# Designing a minibinder against a RibD C-terminal domain

An isoleucine ends the target chain, offering a binder both a greasy side chain and backbone groups for hydrogen bonding. It lies beside a strand and a short helix in the target, the riboflavin biosynthesis protein RibD C-domain-containing protein from Bacillota.

Target: MHMPAAMPNKVEREVTLFIAMSLDGYIASEDGCIDWLQVFENQEGTTNSYDMFIKNTDSIIMGYTTYHQLITEITPNQWPYAKQDTYVITHRTLKDKSNICFVSQDPVSLLHDLKQKEGKGIWVCGGAQIITPLIEQQMIDVYHISVIPVLLGNGIRLFQKQKSFQPLELI

Starting binder: MTIIHLRNKNSPNYGEDKENLEELLEFLDEDEEARELKRRHGPGEFRMMAYMAYAMVARKGVSQEEKLRRAAEILKEALR

Structure prediction before any mutation:
């Protein structure tokens, strides 16, 4: 026996890992420094993809280290994501700002809750501690990876050791 | 720099997203300006931008035909 007449299918929010890495797979130096990205900032060949991506994004998930770098180093004068709700995962007790929430939820739980709400795309911004559990749970729908033409040799890896193989398809 | 744009085959919308992208690409093949932009930017970037353009309208409460028209305009605006 089938259920009553079906409701329209719900289009699920797209979860995107939009990030840069070195050719050898690092997102930062061992101390978390990303100064090496500044050398390549003026070589943006396809800035159109970021502009389109951010317009279709209403929620951002990041760790405290990423947040701190944004407010102290990268864009200290103005928060760059004024049109999005940002969720900063931290154990610190911090007051929320108008579009920035400080939460102690783990990334998997937070993303699960966000996906239950109506909205536009969700951007998993970084860092590795946020990204790794989401990859392990296969909660990243799209991987948008900018490969920077540099070998860092060491640092913080974008992709950690995984228990199982995960198939992806080139779009 | 090089952009690698990948889809998780286990994602909830995978099949629909794949079908919608192909339909948009077919729609764009009939558009002279879109064909010029594809030649200028290359098939890889064009396809990536088409995917992203459709994503912007995928959740709208309009017909598929209207989604294709809007996605095509978004794509062309972005690549001009």
């Amino acid at each position: 026996m089938h259920m009553p007449a079906a409701m329209p299918n719900k289009v699920e929010r797209e979860v995107t890992l939009f990030i840069a890495m070195s050719l050898d797979g690092y997102i930062a130096s061992e101390d978390g420094c990303i100064d090496w990205l500044q050398v390549f900032e003026n070589q943006e060949g396809t800035t159109n993809s970021y502009d389109m991506f951010i317009k279709n994004t209403d929620s951002i998930i990041m760790g405290y280290t990423t947040y701190h770098q944004l407010i102290t180093e990268i864009t200290p004068n103005q928060w760059p994501y004024a049109k999005q709700d940002t969720y900063v995962i931290t154990h610190r007790t911090l007051k929320d700002k108008s579009n920035i929430c400080f939460v102690s939820q783990d990334p998997v739980s937070l993303l699960h809750d966000l996906k239950q709400k109506e909205g536009k795309g969700i951007w998993v911004c970084g860092g590795a501690q946020i990204i790794t559990p989401l990859i392990e749970q296969q909660m990243i729908d799209v991987y948008h990876i900018s490969v920077i033409p540099v070998l860092l040799g060491n640092g913080i890896r974008l992709f950690q050791k995984q228990k199982s193989f995960q198939p992806l398809e080139l779009i | 720099m090089t952009i690698i744009h990948l889809r998780n085959k286990n994602s909830p919308n995978y099949g629909e997203d794949k079908e919608n992208l192909e339909e948009l690409l077919e729609f764009l093949d009939e558009d002279e300006e879109a064909r010029e932009l594809k030649r200028r930017h290359g098939p890889g970037e064009f396809r990536m931008m088409a995917y992203m353009a459709y994503a912007m309208v995928a959740r709208k409460g309009v017909s598929q035909e209207e989604k294709l028209r809007r996605a095509a305009e978004i794509l062309k605006e972005a690549l001009r």

All structures and binding outcomes here came from computer prediction, and none was measured in an assay.

The 80-residue binder paired its first strand with target residues 141–147 and 169–171. Its first helix approached target E14 and E169, and its third lay against the target helix around M52. Each trial altered the parent sequence, the best design up to that point.

## Trial 1: R47->W

Binder R47, in the third helix, packed against target I171 and hydrogen-bonded to its backbone. The swap was predicted to be harmful. Tryptophan only grazed I171, so its bulk apparently did not make up for the lost bond.

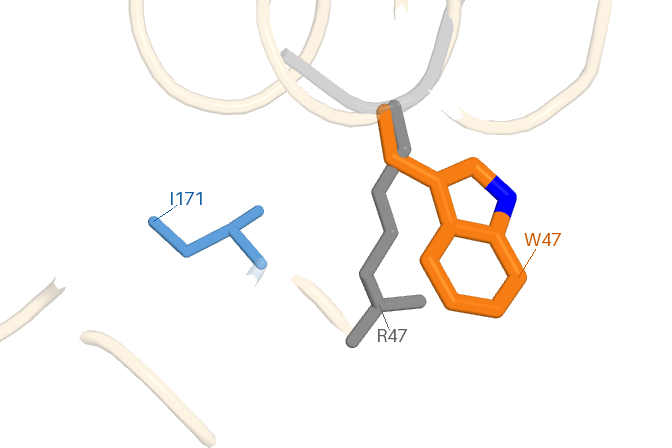
Binder R47->W beside target I171, with the old side chain gray, the new one orange and target residues blue. In every panel, a dashed line is a polar contact in that particular model; only those that persist from model to model count as bonds in the text.

## Trial 2: R7->V

In the binder strand, R7 paired with the backbone of target E169 and touched I171. The valine variant was expected to be a stronger binder and became the parent sequence. Both contacts survived, and binder L21 now reached I171 too. Valine favors strands and probably suited this nonpolar neighbor.

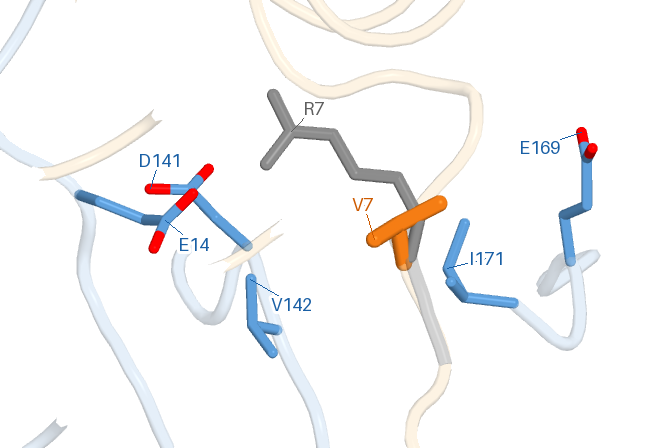
Binder R7->V with target E169 and I171 among the residues drawn.

## Trial 3: H5->I and L6->I

Binder H5 contacted target V142, H144 and I171, while its strand neighbor L6 lay against Y143 and L168 through L170. Together the swaps were predicted to be harmful. Backbone pairing held, but I5 lost V142, and I6 stopped packing against Y143 and E169. Side-chain shape seemingly mattered beyond a preference for strands.

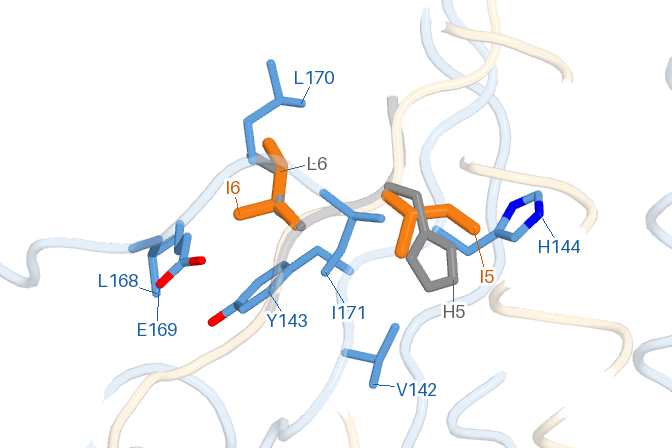
Binder H5->I and L6->I among target V142–H144 and L168–I171.

## Trial 4: H5->F and A55->Q

Binder H5 touched target V142 and I171 and hydrogen-bonded to H144; A55, in the third helix, barely reached E14 and N56. This pair was predicted to be helpful, and both swaps were carried forward. F5 packed against all three of histidine's partners, and Q55 hydrogen-bonded to target E14. Either change could explain the gain.

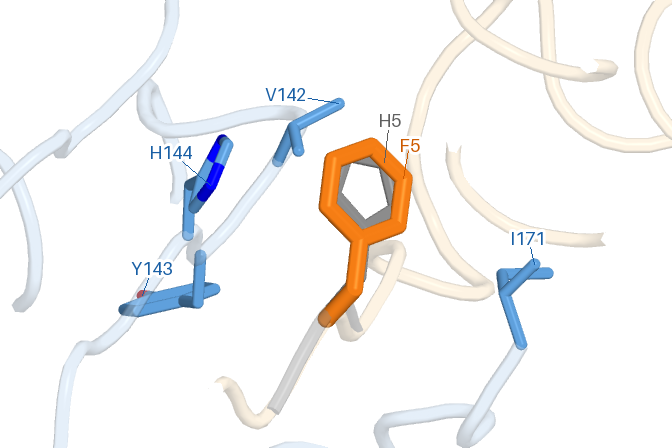
Binder H5->F with target V142, Y143, H144 and I171.

## Trial 5: A53->E, R59->K and L79->I

Binder A53 rested on target M52, and L79 grazed N48. Binder R59, in a loop, touched target V11 and R13 and bonded to the G119 backbone. The result was expected to be a much weaker binder. K59 merely brushed target N9, E53 put a charge against M52, and I79 barely met that methionine. Binder M48 and M49 also lost helix contacts, suggesting a wider disturbance.

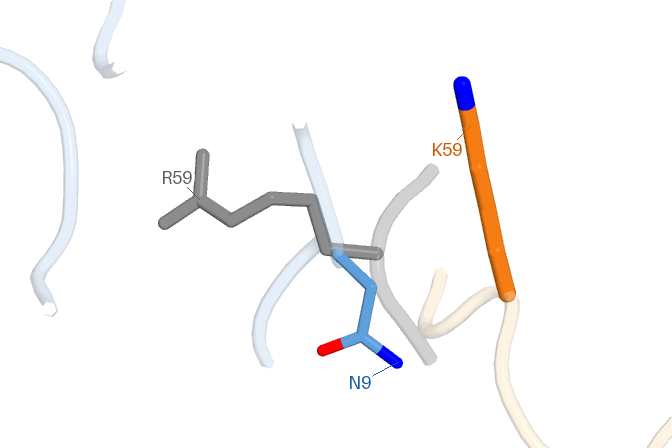
Binder R59->K near target N9, with the old binder laid onto the new pose.

## Trial 6: N13->R, A58->V and A78->G

Binder N13, in the first helix, skimmed target V11 and E12. Loop residue A58 had no lasting contact, and A78 grazed target N48 and M52. A stronger binder was expected from these swaps, and all three entered the parent sequence. Binder R13 formed a salt bridge with target E14 and bonded to the E12 backbone, while V58 packed against V11. G78 stayed marginal. The new contacts plausibly outweighed the loss of Q55's bond to E14.

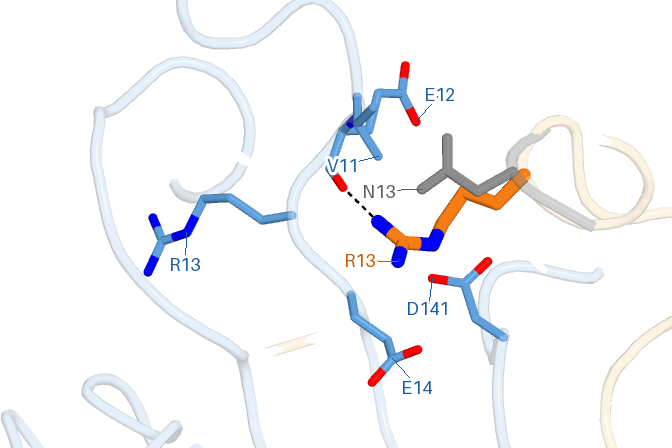
Binder N13->R with target V11–E14 and D141.

## Trial 7: A53->I

Binder A53 sat against target M52 where the helices met. Enlarging it was predicted to be harmful. Isoleucine still touched that methionine, but binder I74 lost it, and binder E45 and M49 lost contacts with target N48 and S49. The larger side chain may have crowded the helices.

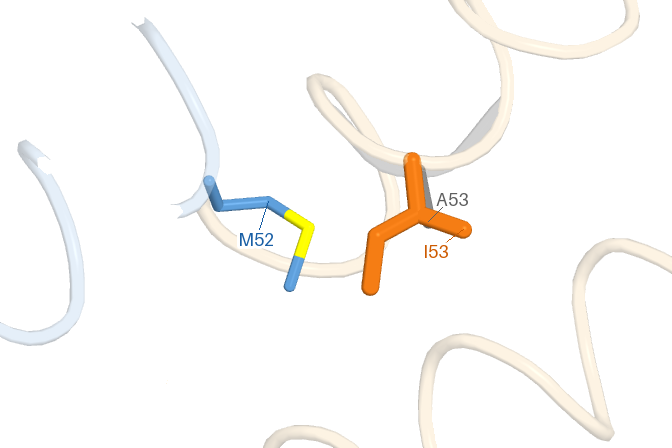
Binder A53->I against target M52.

## Trial 8: L6->F, R47->F and R59->I

Binder L6 packed against target Y143 and L168–L170, and R47 bonded to the I171 backbone. R59 bonded to target V11 and formed a salt bridge with E118. The combination was expected to be a weaker binder. F6 no longer packed against Y143, F47 traded a hydrogen bond for packing, and I59 had no stable partner. Any of these losses could have contributed.

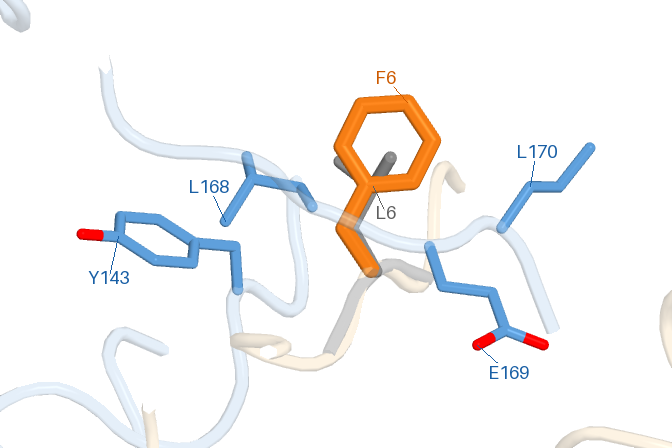
Binder L6->F with target Y143, L168, E169 and L170.

## Trial 9: N8->G and Y14->H

At the strand's end, binder N8 bonded to the target I140 backbone and lay against D141. Binder Y14, in the first helix, both packed against and hydrogen-bonded to E169. The two swaps were predicted to be harmful. G8 retained only backbone pairing with D141, and H14 only the hydrogen bond, so the smaller residues probably gave up useful contact.

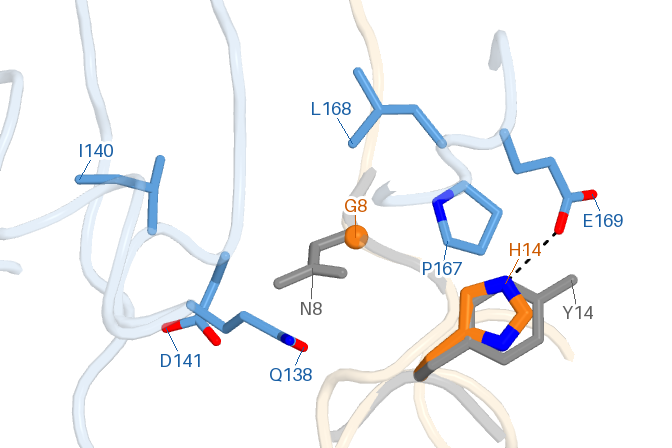
Binder N8->G and Y14->H near target I140, D141 and E169.

## Trial 10: V58->I

Binder V58 touched target V11. The swap was predicted to be harmless but no improvement, so valine stayed. Isoleucine made the same contact, and its extra carbon apparently added little.

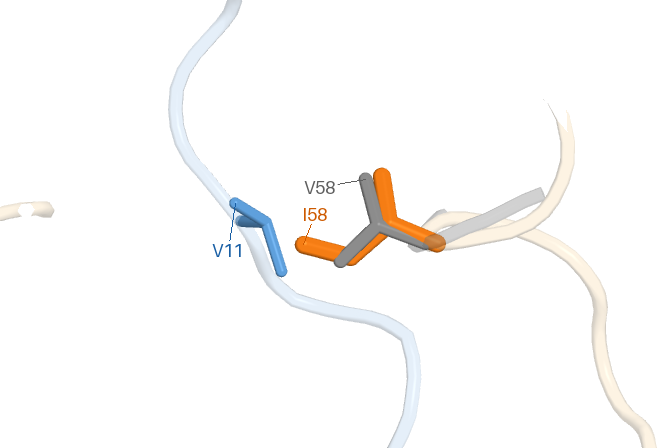
Binder V58->I beside target V11.

## Trial 11: R13->K, Y14->H and R59->I

Binder R13 engaged target E12 and E14, Y14 held E169, and R59 reached V11 and E118. This variant was expected to be a weaker binder. K13 preserved the salt bridge, whereas H14 lost its packing and I59 lost steady contact altogether, making those two the likelier causes.

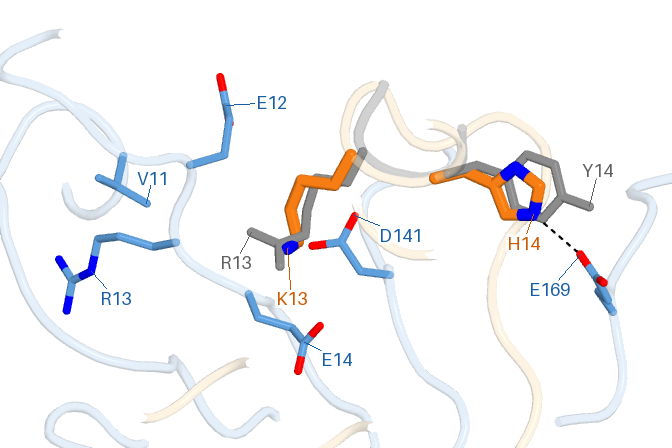
Binder R13->K and Y14->H near target E12, E14 and E169.

## Trial 12: R13->L, Y14->V and Y51->F

Binder R13 and third-helix Y51 both bonded to target E14, while binder Y14 bonded to E169. Replacing all three was predicted to be very harmful. L13 touched only target E12, V14 made glancing contacts, and F51 packed against I171 instead. Stripping polar partners from two glutamates was probably costly, although binder Q55 regained its bond to E14.

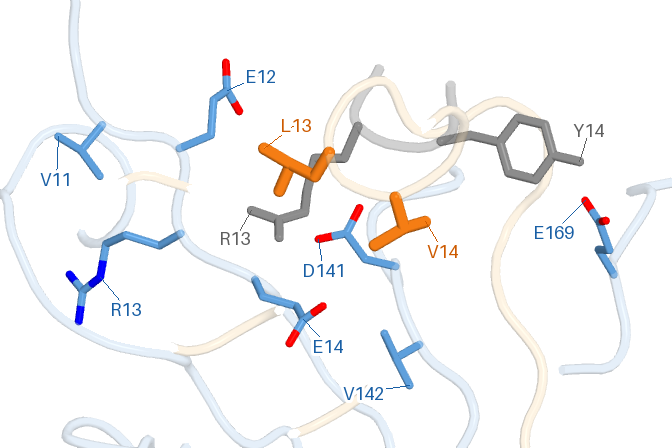
Binder R13->L and Y14->V with target E12, E14 and E169 among the residues drawn.

## Trial 13: R13->K

Binder R13 bonded to the target E12 backbone and paired its charge with E14. Alone, the swap was predicted to be harmless, with no clear gain, and arginine remained. Lysine lost the backbone bond but kept the salt bridge, suggesting that charge mattered more. This also pointed to the other swaps as the problem in trial 11.

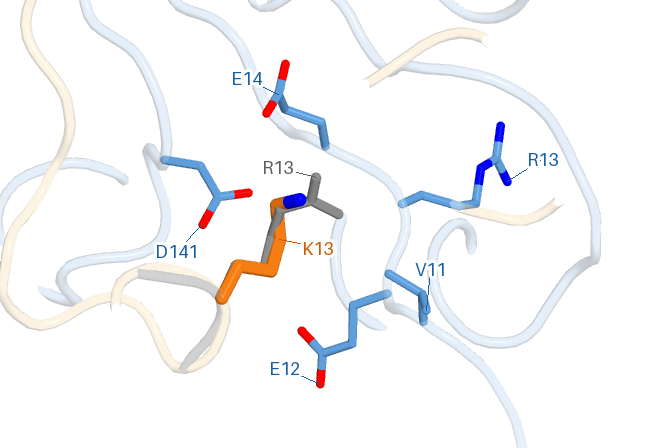
Binder R13->K with target V11–E14 and D141.

## Trial 14: F5->I and M56->F

Binder F5 spanned target V142, H144 and I171, and M56, in the third helix, touched N56. The prediction was for a weaker binder. F56 added contacts with target M52 and K55, but I5 missed V142, as in trial 3. That repeated loss hinted that a ring fitted position 5 better.

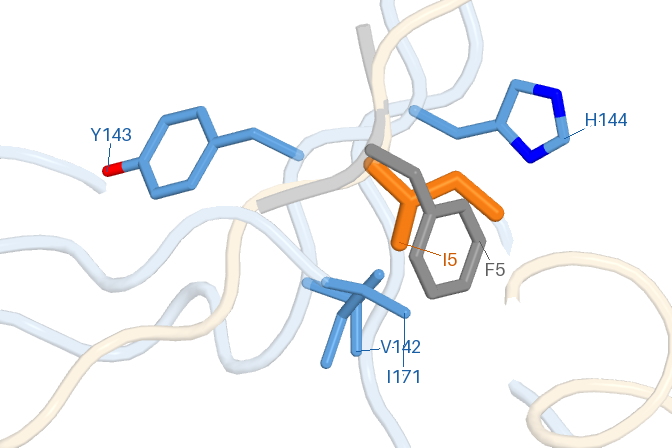
Binder F5->I with target V142, Y143, H144 and I171.

## Trial 15: Y14->K, K18->R and Q55->L

Binder Y14 and K18, both in the first helix, held target E169, while Q55 contacted E14 and N56. These swaps were predicted to be very harmful. K14 and R18 each formed a salt bridge with E169, and L55 still touched target E14. However, tyrosine's packing was gone, and binder S11 and R13 lost hydrogen bonds to D141 and E12. The extra charge pairing apparently could not compensate.

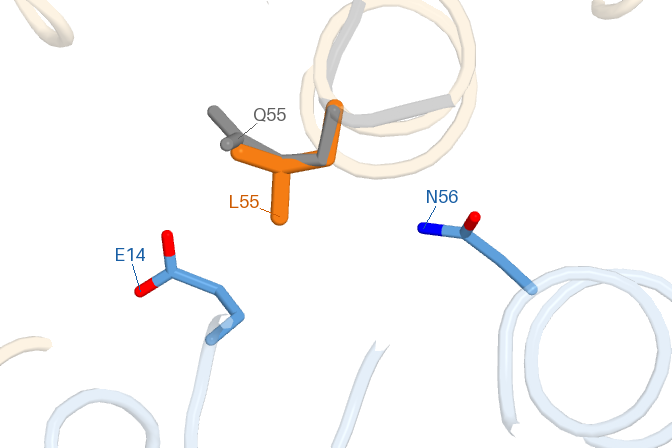
Binder Q55->L near target E14 and N56.

## What the target wants

The best design came from trial 6 and carried H5->F, R7->V, N13->R, A55->Q, A58->V and A78->G. It was expected to be a far stronger binder than the start, with a confidently modelled interface.

Final binder: MTIIFLVNKNSPRYGEDKENLEELLEFLDEDEEARELKRRHGPGEFRMMAYMAYQMVVRKGVSQEEKLRRAAEILKEGLR

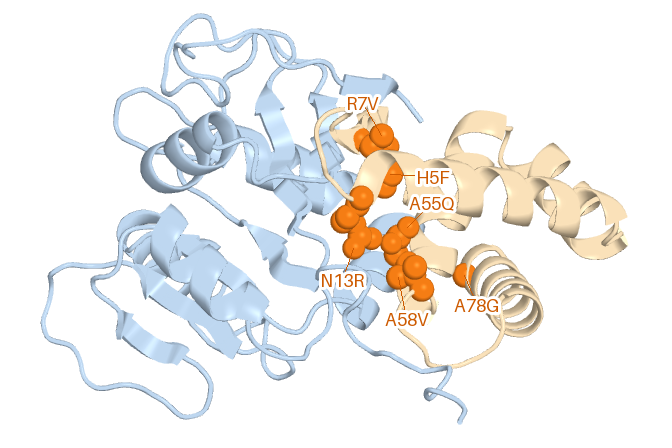
The final complex, with the target pale blue, the binder pale orange and side chains changed from the start as orange spheres.

The predictions favored a binder strand paired on both sides, with an aromatic ring at position 5, leucine at 6, valine at 7 beside target I171, and asparagine at 8. Target E14 and E169 were best served by a positive residue at binder position 13 and tyrosines at 14 and 51. Arginine was favored at binder positions 47 and 59, valine or isoleucine at 58, and a small residue at 53, facing target M52.

Many of these preferences came from combined swaps and remained tentative. Overall, the predictions argued against isoleucine at binder position 5, bulk at 53, and replacing the arginines and tyrosines that bonded to the target with purely nonpolar side chains.